The target is a restriction endonuclease from Actinoplanes.

Target sequence: MNDGYIFYLVGALNREVLAAALTDLTESEVDIGDDGQDDRNWAAPVSCTVTPLIGDLSWHLDIYFTDAVVKTPPTTVAVAFLAARLKTVVAYKEIPLPPSAFWLVDPHGARTRARIYEEDDGYQIDAVERPIAALPLAPVAVIEPWLRS

Starting minibinder sequence: RRYDPNLTEEELKILYQRLREILANEYGPDYPDQFSEEQLIALLEASIAEGYFEDSIEEIRRRR

Folding the sequences together gives this model.
Amino acid sequence: MNDGYIFYLVGALNREVLAAALTDLTESEVDIGDDGQDDRNWAAPVSCTVTPLIGDLSWHLDIYFTDAVVKTPPTTVAVAFLAARLKTVVAYKEIPLPPSAFWLVDPHGARTRARIYEEDDGYQIDAVERPIAALPLAPVAVIEPWLRS
Amino acid sequence: RRYDPNLTEEELKILYQRLREILANEYGPDYPDQFSEEQLIALLEASIAEGYFEDSIEEIRRRR
Repeated sequence: MNDGYIFYLVGALNREVLAAALTDLTESEVDIGDDGQDDRNWAAPVSCTVTPLIGDLSWHLDIYFTDAVVKTPPTTVAVAFLAARLKTVVAYKEIPLPPSAFWLVDPHGARTRARIYEEDDGYQIDAVERPIAALPLAPVAVIEPWLRS
Repeated sequence: RRYDPNLTEEELKILYQRLREILANEYGPDYPDQFSEEQLIALLEASIAEGYFEDSIEEIRRRR
């Protein structure tokens, strides 16, 4: 059973658009807020905790499902849906290793491997395998296809 | 940026087995067997350099 998603945004966050998108995706009521917020509804079928980041990634989204959630699409479906609805690039990890191995999905559904480091002074997109129009300064490099199946 | 713990051969062997266990737990017991030892060692070295195993290495060294 899918317990939720961990996504990273490259761009601004509109919480109302995010809530509507997650509601459409999961067909469930959604609670959104930051970790220190007092009026969270942790009993909602879907909860999303948003955390601002420093560097080339702007927001961390921790999306959690309770047993009351109606739909839990696979991560690849969810990330493409959110990238389109939020009109931004969304990053996610398919495997935990190495820590720098990410995928990026743009608003049009284009998907690329990326190498993203978490440094003391923030996240750094070190390279993308394919150019992304929204990230014109990202270096293009061959990225090891760690454990492709 | 880079974590370089200067590991012994024995420490590398321990971490290699932990890497295989992590992959097997995540993707199934036979998943690591689909890859060459060379591929898994390269993944291990990248993961070490990125600090993934820092706590494990400290634990291994503390037990001596």

However plausible they look, the structures and binding effects described here are computed predictions, not measurements.

How would you rate the binder mutation Y31→R in trial 1: does it help, hurt or make no difference?

Prediction: It makes little difference. Position 31, in helix 2, trades an aromatic ring for a flexible, positively charged side chain. Neither version can be placed reliably on the target, so there are no contacts to compare. The starting sequence remains the working design.

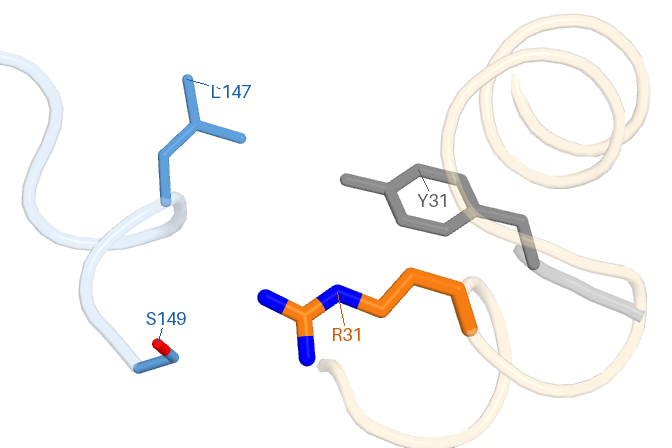
Y31→R is shown near target L147 and S149, with the old side chain gray, the new one orange and target residues blue. Throughout, dashed lines are the polar contacts of just the one model drawn; the description keeps to bonds found in a majority of the models.

In trial 2, would E50→I be a gain or a loss for binding?

Prediction: A loss. A negatively charged side chain in helix 3 becomes a branched, hydrophobic one. The binder's position is uncertain both before and after, so no particular contact explains the decline. E50 stays.

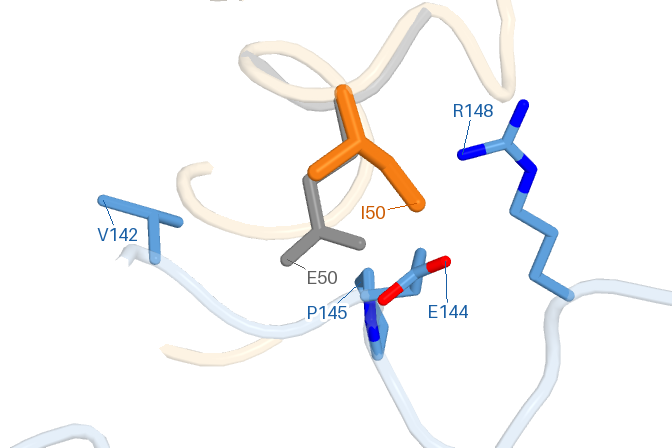
E50→I is shown with target V142, E144, P145 and R148, the old binder superimposed on the new pose.

Should we expect Y31→H + F35→L + E50→L to boost binding in trial 3?

Prediction: No, expect a decline. Aromatic side chains in helix 2 and the following loop give way to smaller ones, and helix 3 again loses a charge. There is still no dependable binding pose, and the three effects cannot be separated. None of these mutations is kept.

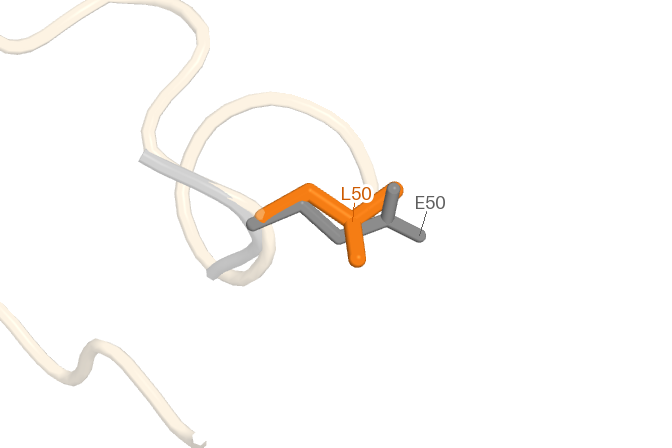
E50→L is shown with the old binder superimposed on the new pose and no target residue near enough to draw.

True or false: in trial 4, A46→V changes binding very little compared with the working design?

Prediction: False; binding improves. With alanine at this helix 3 position, the binder has no well-defined place on the target. With valine it settles into a pose where V46 rests against target P98 and W146. The two extra methyl groups probably supply enough nonpolar surface to meet the proline and tryptophan rings. V46 enters the working design.

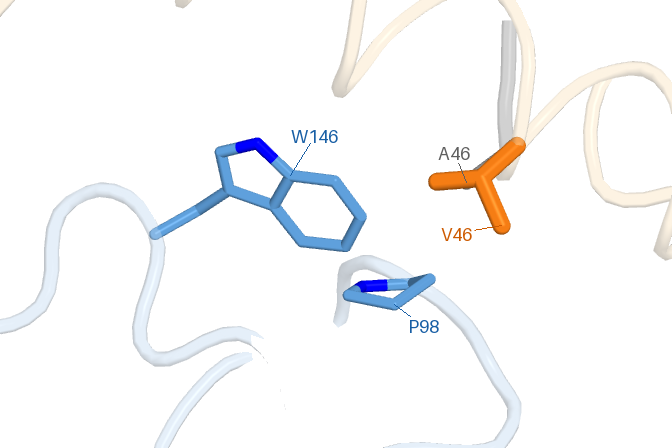
A46→V is shown beside target P98 and W146.

How does Y27→Q rate in trial 5: helpful, harmful or neutral?

Prediction: Helpful. At this position in helix 1, glutamine lies against target I95 just as tyrosine does, and the neighboring binder residue E26 gains a contact with target P96. Removing the bulky ring may let the helix sit closer to that target loop. Q27 is carried forward.

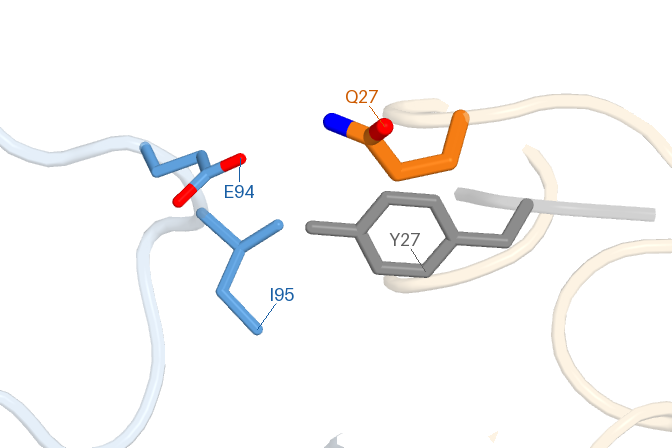
Y27→Q is shown beside target E94 and I95.

Is trial 6, F35→N + Q39→H + V46→F, a gain or a loss?

Prediction: A loss. The binder adopts a different pose. Its loop residue 35 leaves target L147, R148 and S149 to hydrogen-bond with target T76. In helix 3, Q39 only grazes target L147 and R148, whereas H39 meets target T76, E94, W103 and R111, hydrogen-bonding to E94 and R111. Residue 46 exchanges target P98 and W146 for A101, R113, A114 and I143. The new contacts apparently fail to make up for leaving the original hydrophobic patch, and the set is dropped.

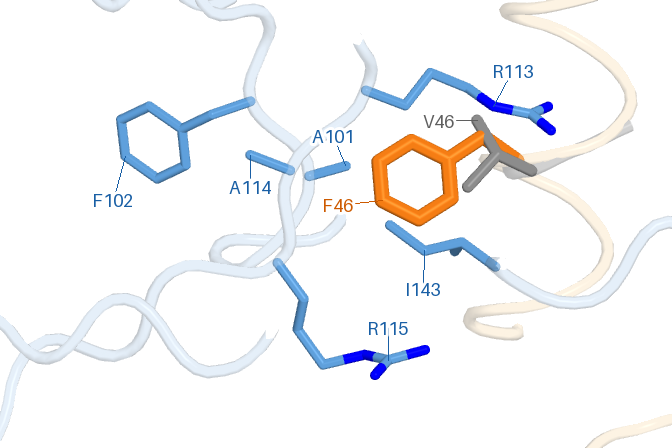
V46→F is shown with target A101, F102, R113, A114, R115 and I143, the old binder superimposed on the new pose.

Is L23→N + Y52→W likely to strengthen binding in trial 7?

Prediction: No, expect a steep decline. In the working design, L23 in helix 1 touches target L147, and Y52 in helix 4 covers target L97 and P99. After the mutations, the binder can no longer be placed with confidence. Polar asparagine may be a poor partner for leucine, and tryptophan may be too large for the tyrosine's space; either could be responsible. L23 and Y52 stay.

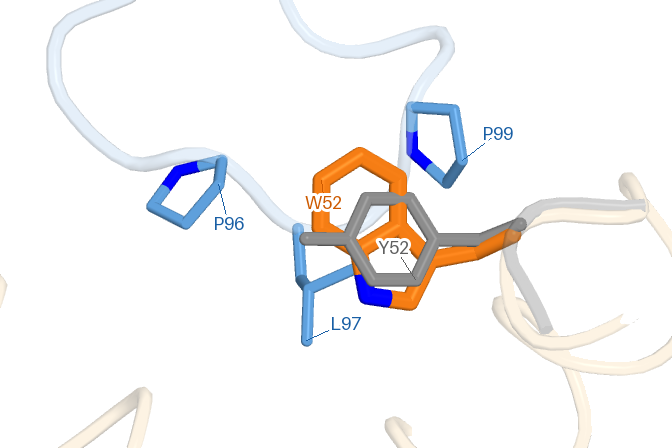
Y52→W is shown beside target P96, L97 and P99.

True or false: E26→K + Y31→S + L43→D, in trial 8, leaves binding much as it is?

Prediction: False; binding deteriorates sharply. Beforehand, E26 contacts target P96, Y31 brushes target L147, and L43 in helix 3 nestles among target L97, P98, W146 and L147. Afterward there is no reliable pose. Aspartate is the likeliest cause, since burying a charge among nonpolar groups is costly, but it is not tested alone. The working design is unchanged.

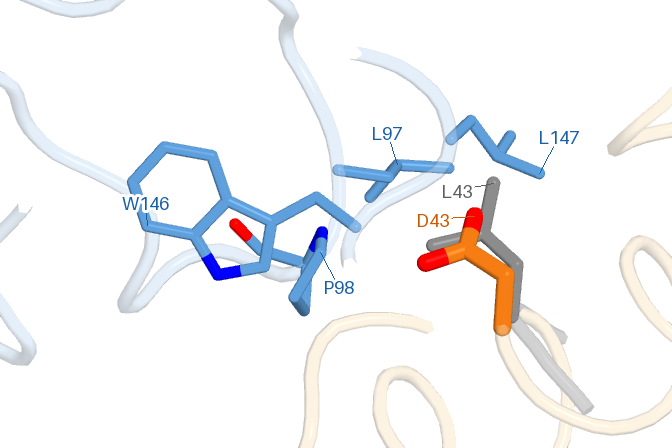
L43→D is shown with target L97, P98, W146 and L147.

What is your rating of L40→I + A42→R + L43→M in trial 9: helps, hurts or neutral?

Prediction: It hurts. All three mutations lie in helix 3. R42 leans on target W146, which alanine hardly reaches, but residue 40 loses its faint contact with target L147. M43 retains target W146 while giving up L97, P98 and L147. Elsewhere, binder L23 and F35 part from target L147, and F35 from target R148 too. Methionine is still hydrophobic, so shape may matter as well at position 43, although the other mutations could also loosen the fit. The set is discarded.

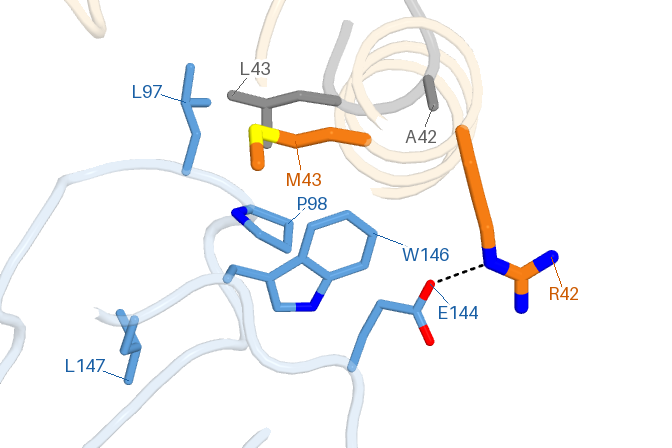
L43→M and A42→R are shown with target L97, P98, E144, W146 and L147.

For trial 10, would binding gain or lose from R1→S + Y31→K + L43→R + V46→W?

Prediction: It loses heavily. The binder's first residue gives up a salt bridge to target E119 and a hydrogen bond to target Q124, and residue 31 loses its light touch on target L147. In place of leucine's nonpolar cluster, R43 lies against target I95 and hydrogen-bonds to the backbone of I95 and L97, but its charge sits near the similarly positive target R113. W46 keeps target P98 and W146 while also reaching A101, R113, I143 and E144.

The pose shifts, with binder L23 and F35 leaving target L147 for P96 and I95, respectively. Charge repulsion and excess bulk are both plausible causes of the decline, and none of the mutations is kept.

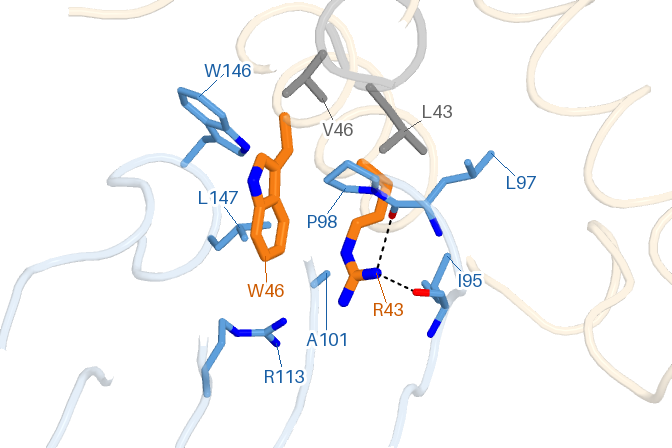
L43→R and V46→W are shown with target I95, L97, P98, A101, R113, W146 and L147.

Should we expect a boost from E9→P + E26→A + Q27→K in trial 11?

Prediction: Yes, a boost is likely. All three sit in helix 1. K27 preserves the contact with target I95 and adds a salt bridge to target E94, a natural pairing for lysine's hydrocarbon stem and charged tip. Residue 26 moves from target P96 to I95, while binder I22 gains target P96 and L97. Removing E26 may also ease repulsion from target E94. Residue 9 makes no lasting contact in either form. The credit cannot be divided, and all three join the working design.

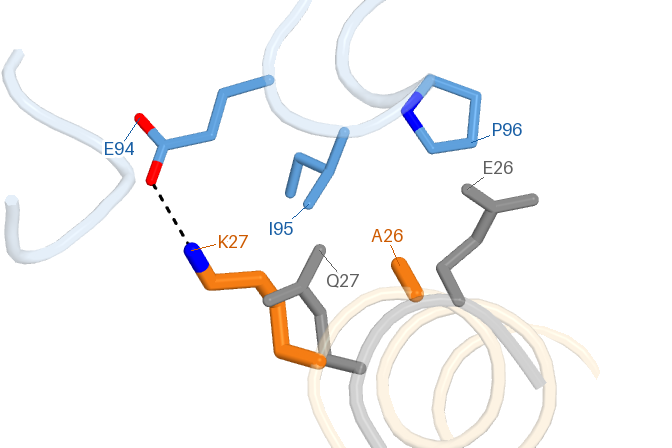
Q27→K and E26→A are shown beside target E94, I95 and P96.

True or false: R2→N + L12→Y has very little effect on binding in trial 12?

Prediction: False; binding improves. Neither position 2, in the opening loop, nor position 12, in helix 1, touches the target consistently before or after. The contacts therefore do not explain this gain. Both mutations are carried forward.

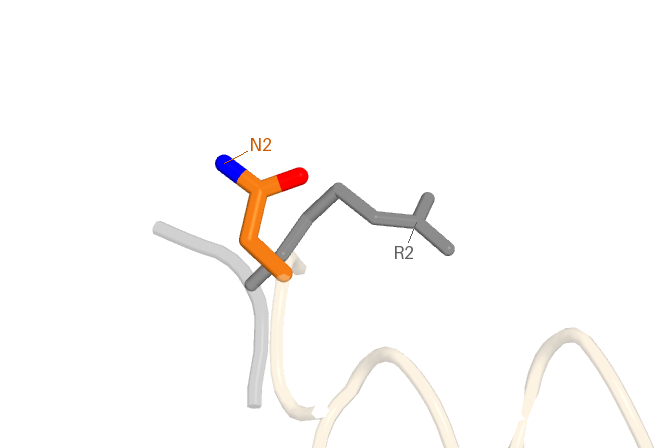
R2→N is shown with no target residue close enough to draw.

In trial 13, does F35→W help, hurt or come out neutral?

Prediction: Neutral. The larger ring in this binder loop keeps the contact with target L147 and extends to target I95. Binder Y31 also reaches I95, while binder A26 loses it. Packing seems to be redistributed around that isoleucine with no net benefit, so F35 stays.

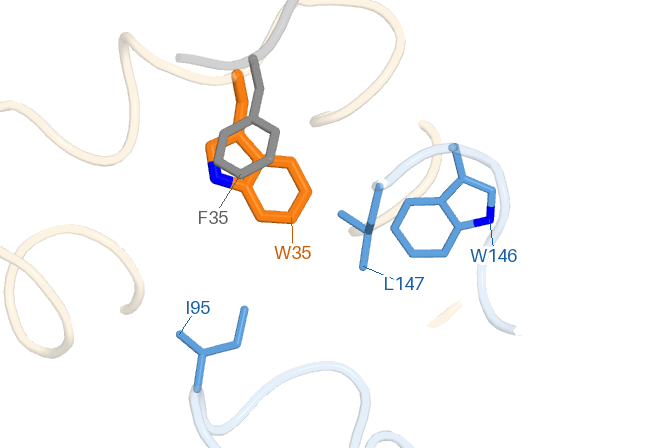
F35→W is shown beside target I95, W146 and L147.

Would you call K27→R + S47→G, in trial 14, a gain or a loss?

Prediction: A large loss. The contacts offer little explanation. R27 keeps lysine's packing against target E94 and I95, along with the salt bridge to E94. S47 skims target L97, P98 and P99, whereas G47 skims only L97, and binder F53 even gains a contact with that leucine. Glycine may destabilize helix 3, which carries L43 and V46, but arginine cannot be ruled out. Both mutations are dropped.

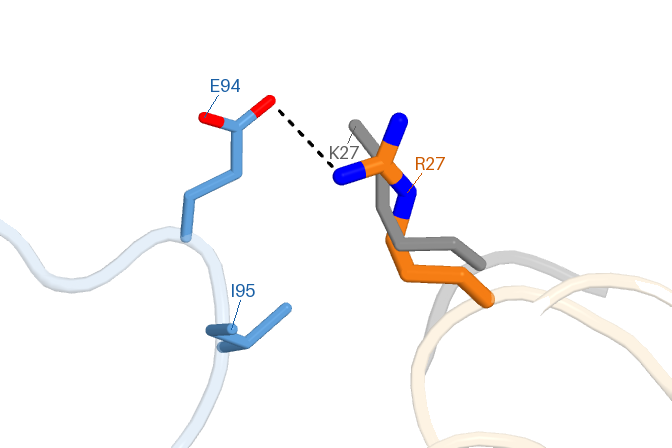
K27→R is shown beside target E94 and I95.

Can we expect stronger binding from I22→V + L23→M + E45→N + E54→R in trial 15?

Prediction: Yes, an improvement is likely. In helix 1, V22 holds the same target residues as isoleucine, P96 and L97, while the slight contact of residue 23 moves from target I95 to L97. Positions 45 and 54, in helices 3 and 4, have no persistent partner on the target in either version. Elsewhere, binder Y31 gains target I95 and binder F53 gains target L97. Subtle repacking may contribute, as may the binder's reduced negative charge. All four enter the working design together.

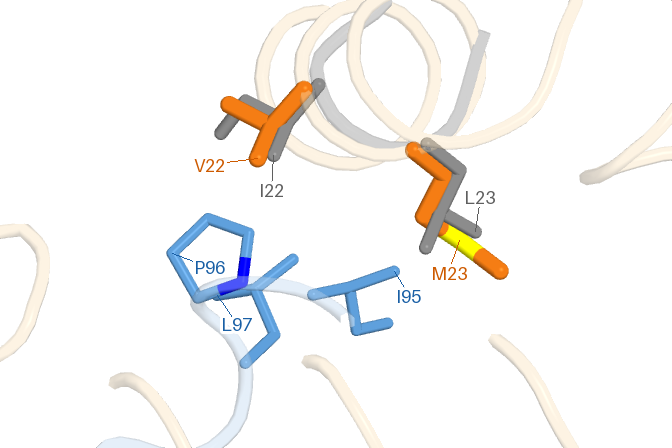
I22→V and L23→M are shown beside target I95, P96 and L97.

True or false: M23→F, in trial 16, barely alters binding relative to the working design?

Prediction: True. Methionine only grazes target L97, whereas phenylalanine sits against both P96 and L97. However, binder A26 slides from target I95 to P96, and binder K27 trades its packing and salt bridge with target E94 for a hydrogen bond to that residue's backbone. The gains and losses appear to cancel, so M23 stays.

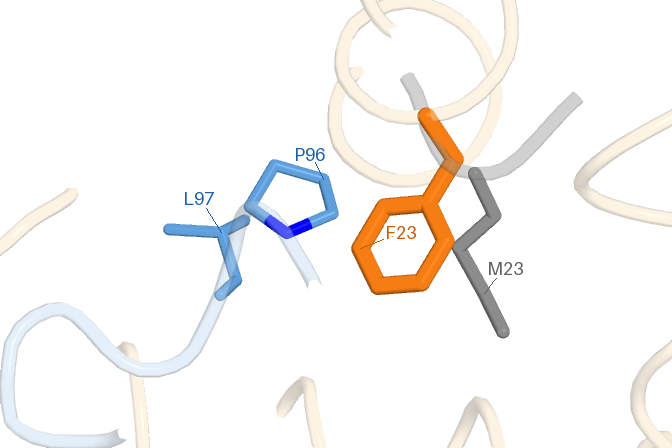
M23→F is shown beside target P96 and L97.

The best design overall is the one from trial 15, which has a confidently modelled interface and is predicted to bind far better than the start. It carries R2→N + E9→P + L12→Y + I22→V + L23→M + E26→A + Y27→K + E45→N + A46→V + E54→R.

Final sequence: RNYDPNLTPEEYKILYQRLREVMANAKGPDYPDQFSEEQLIALLNVSIAEGYFRDSIEEIRRRR

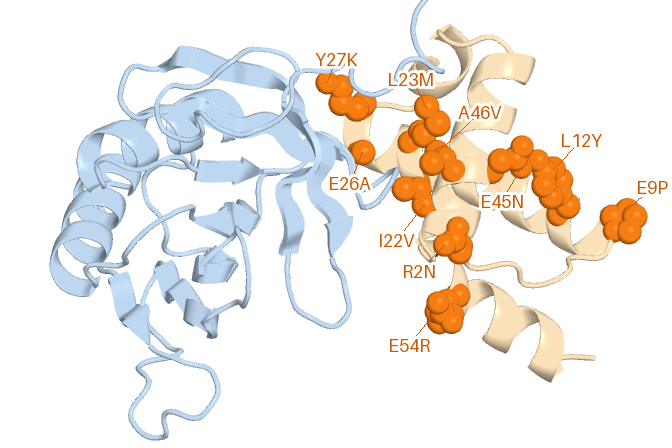
The whole final complex is shown with the target pale blue, the binder pale orange and side chains that differ from the start as orange spheres.

What, then, does this target want from a binder? The predictions favor a fitted hydrophobic surface across two target loop segments, I95 to P99 and W146 to L147. At its center are the binder's leucine at 43, which spans both segments, and valine at 46, which improves on alanine by itself. Binder L19, V22, Y52 and F53 surround target L97 with aliphatic and aromatic side chains, while small A26 and aromatic Y31 meet target I95. Binder A42 rests on target W146, and binder F35 and Q39 on target L147, with Q39 also hydrogen-bonding to its backbone.

At the rim, the predictions favor lysine at 27, opposite target E94, and glutamate at 50, which hydrogen-bonds to target S100 in the final model. Binder R1 adds an outlying contact with target Y117.

The predictions argue against a hydrophobic replacement for E50. Less firmly, because these mutations come only in combinations, they also argue against a charge or methionine at 43, a large aromatic at 46, glycine at 47, asparagine at 23 and tryptophan at 52. Extra bulk at 23 or 35 makes new contacts but brings no predicted gain in binding.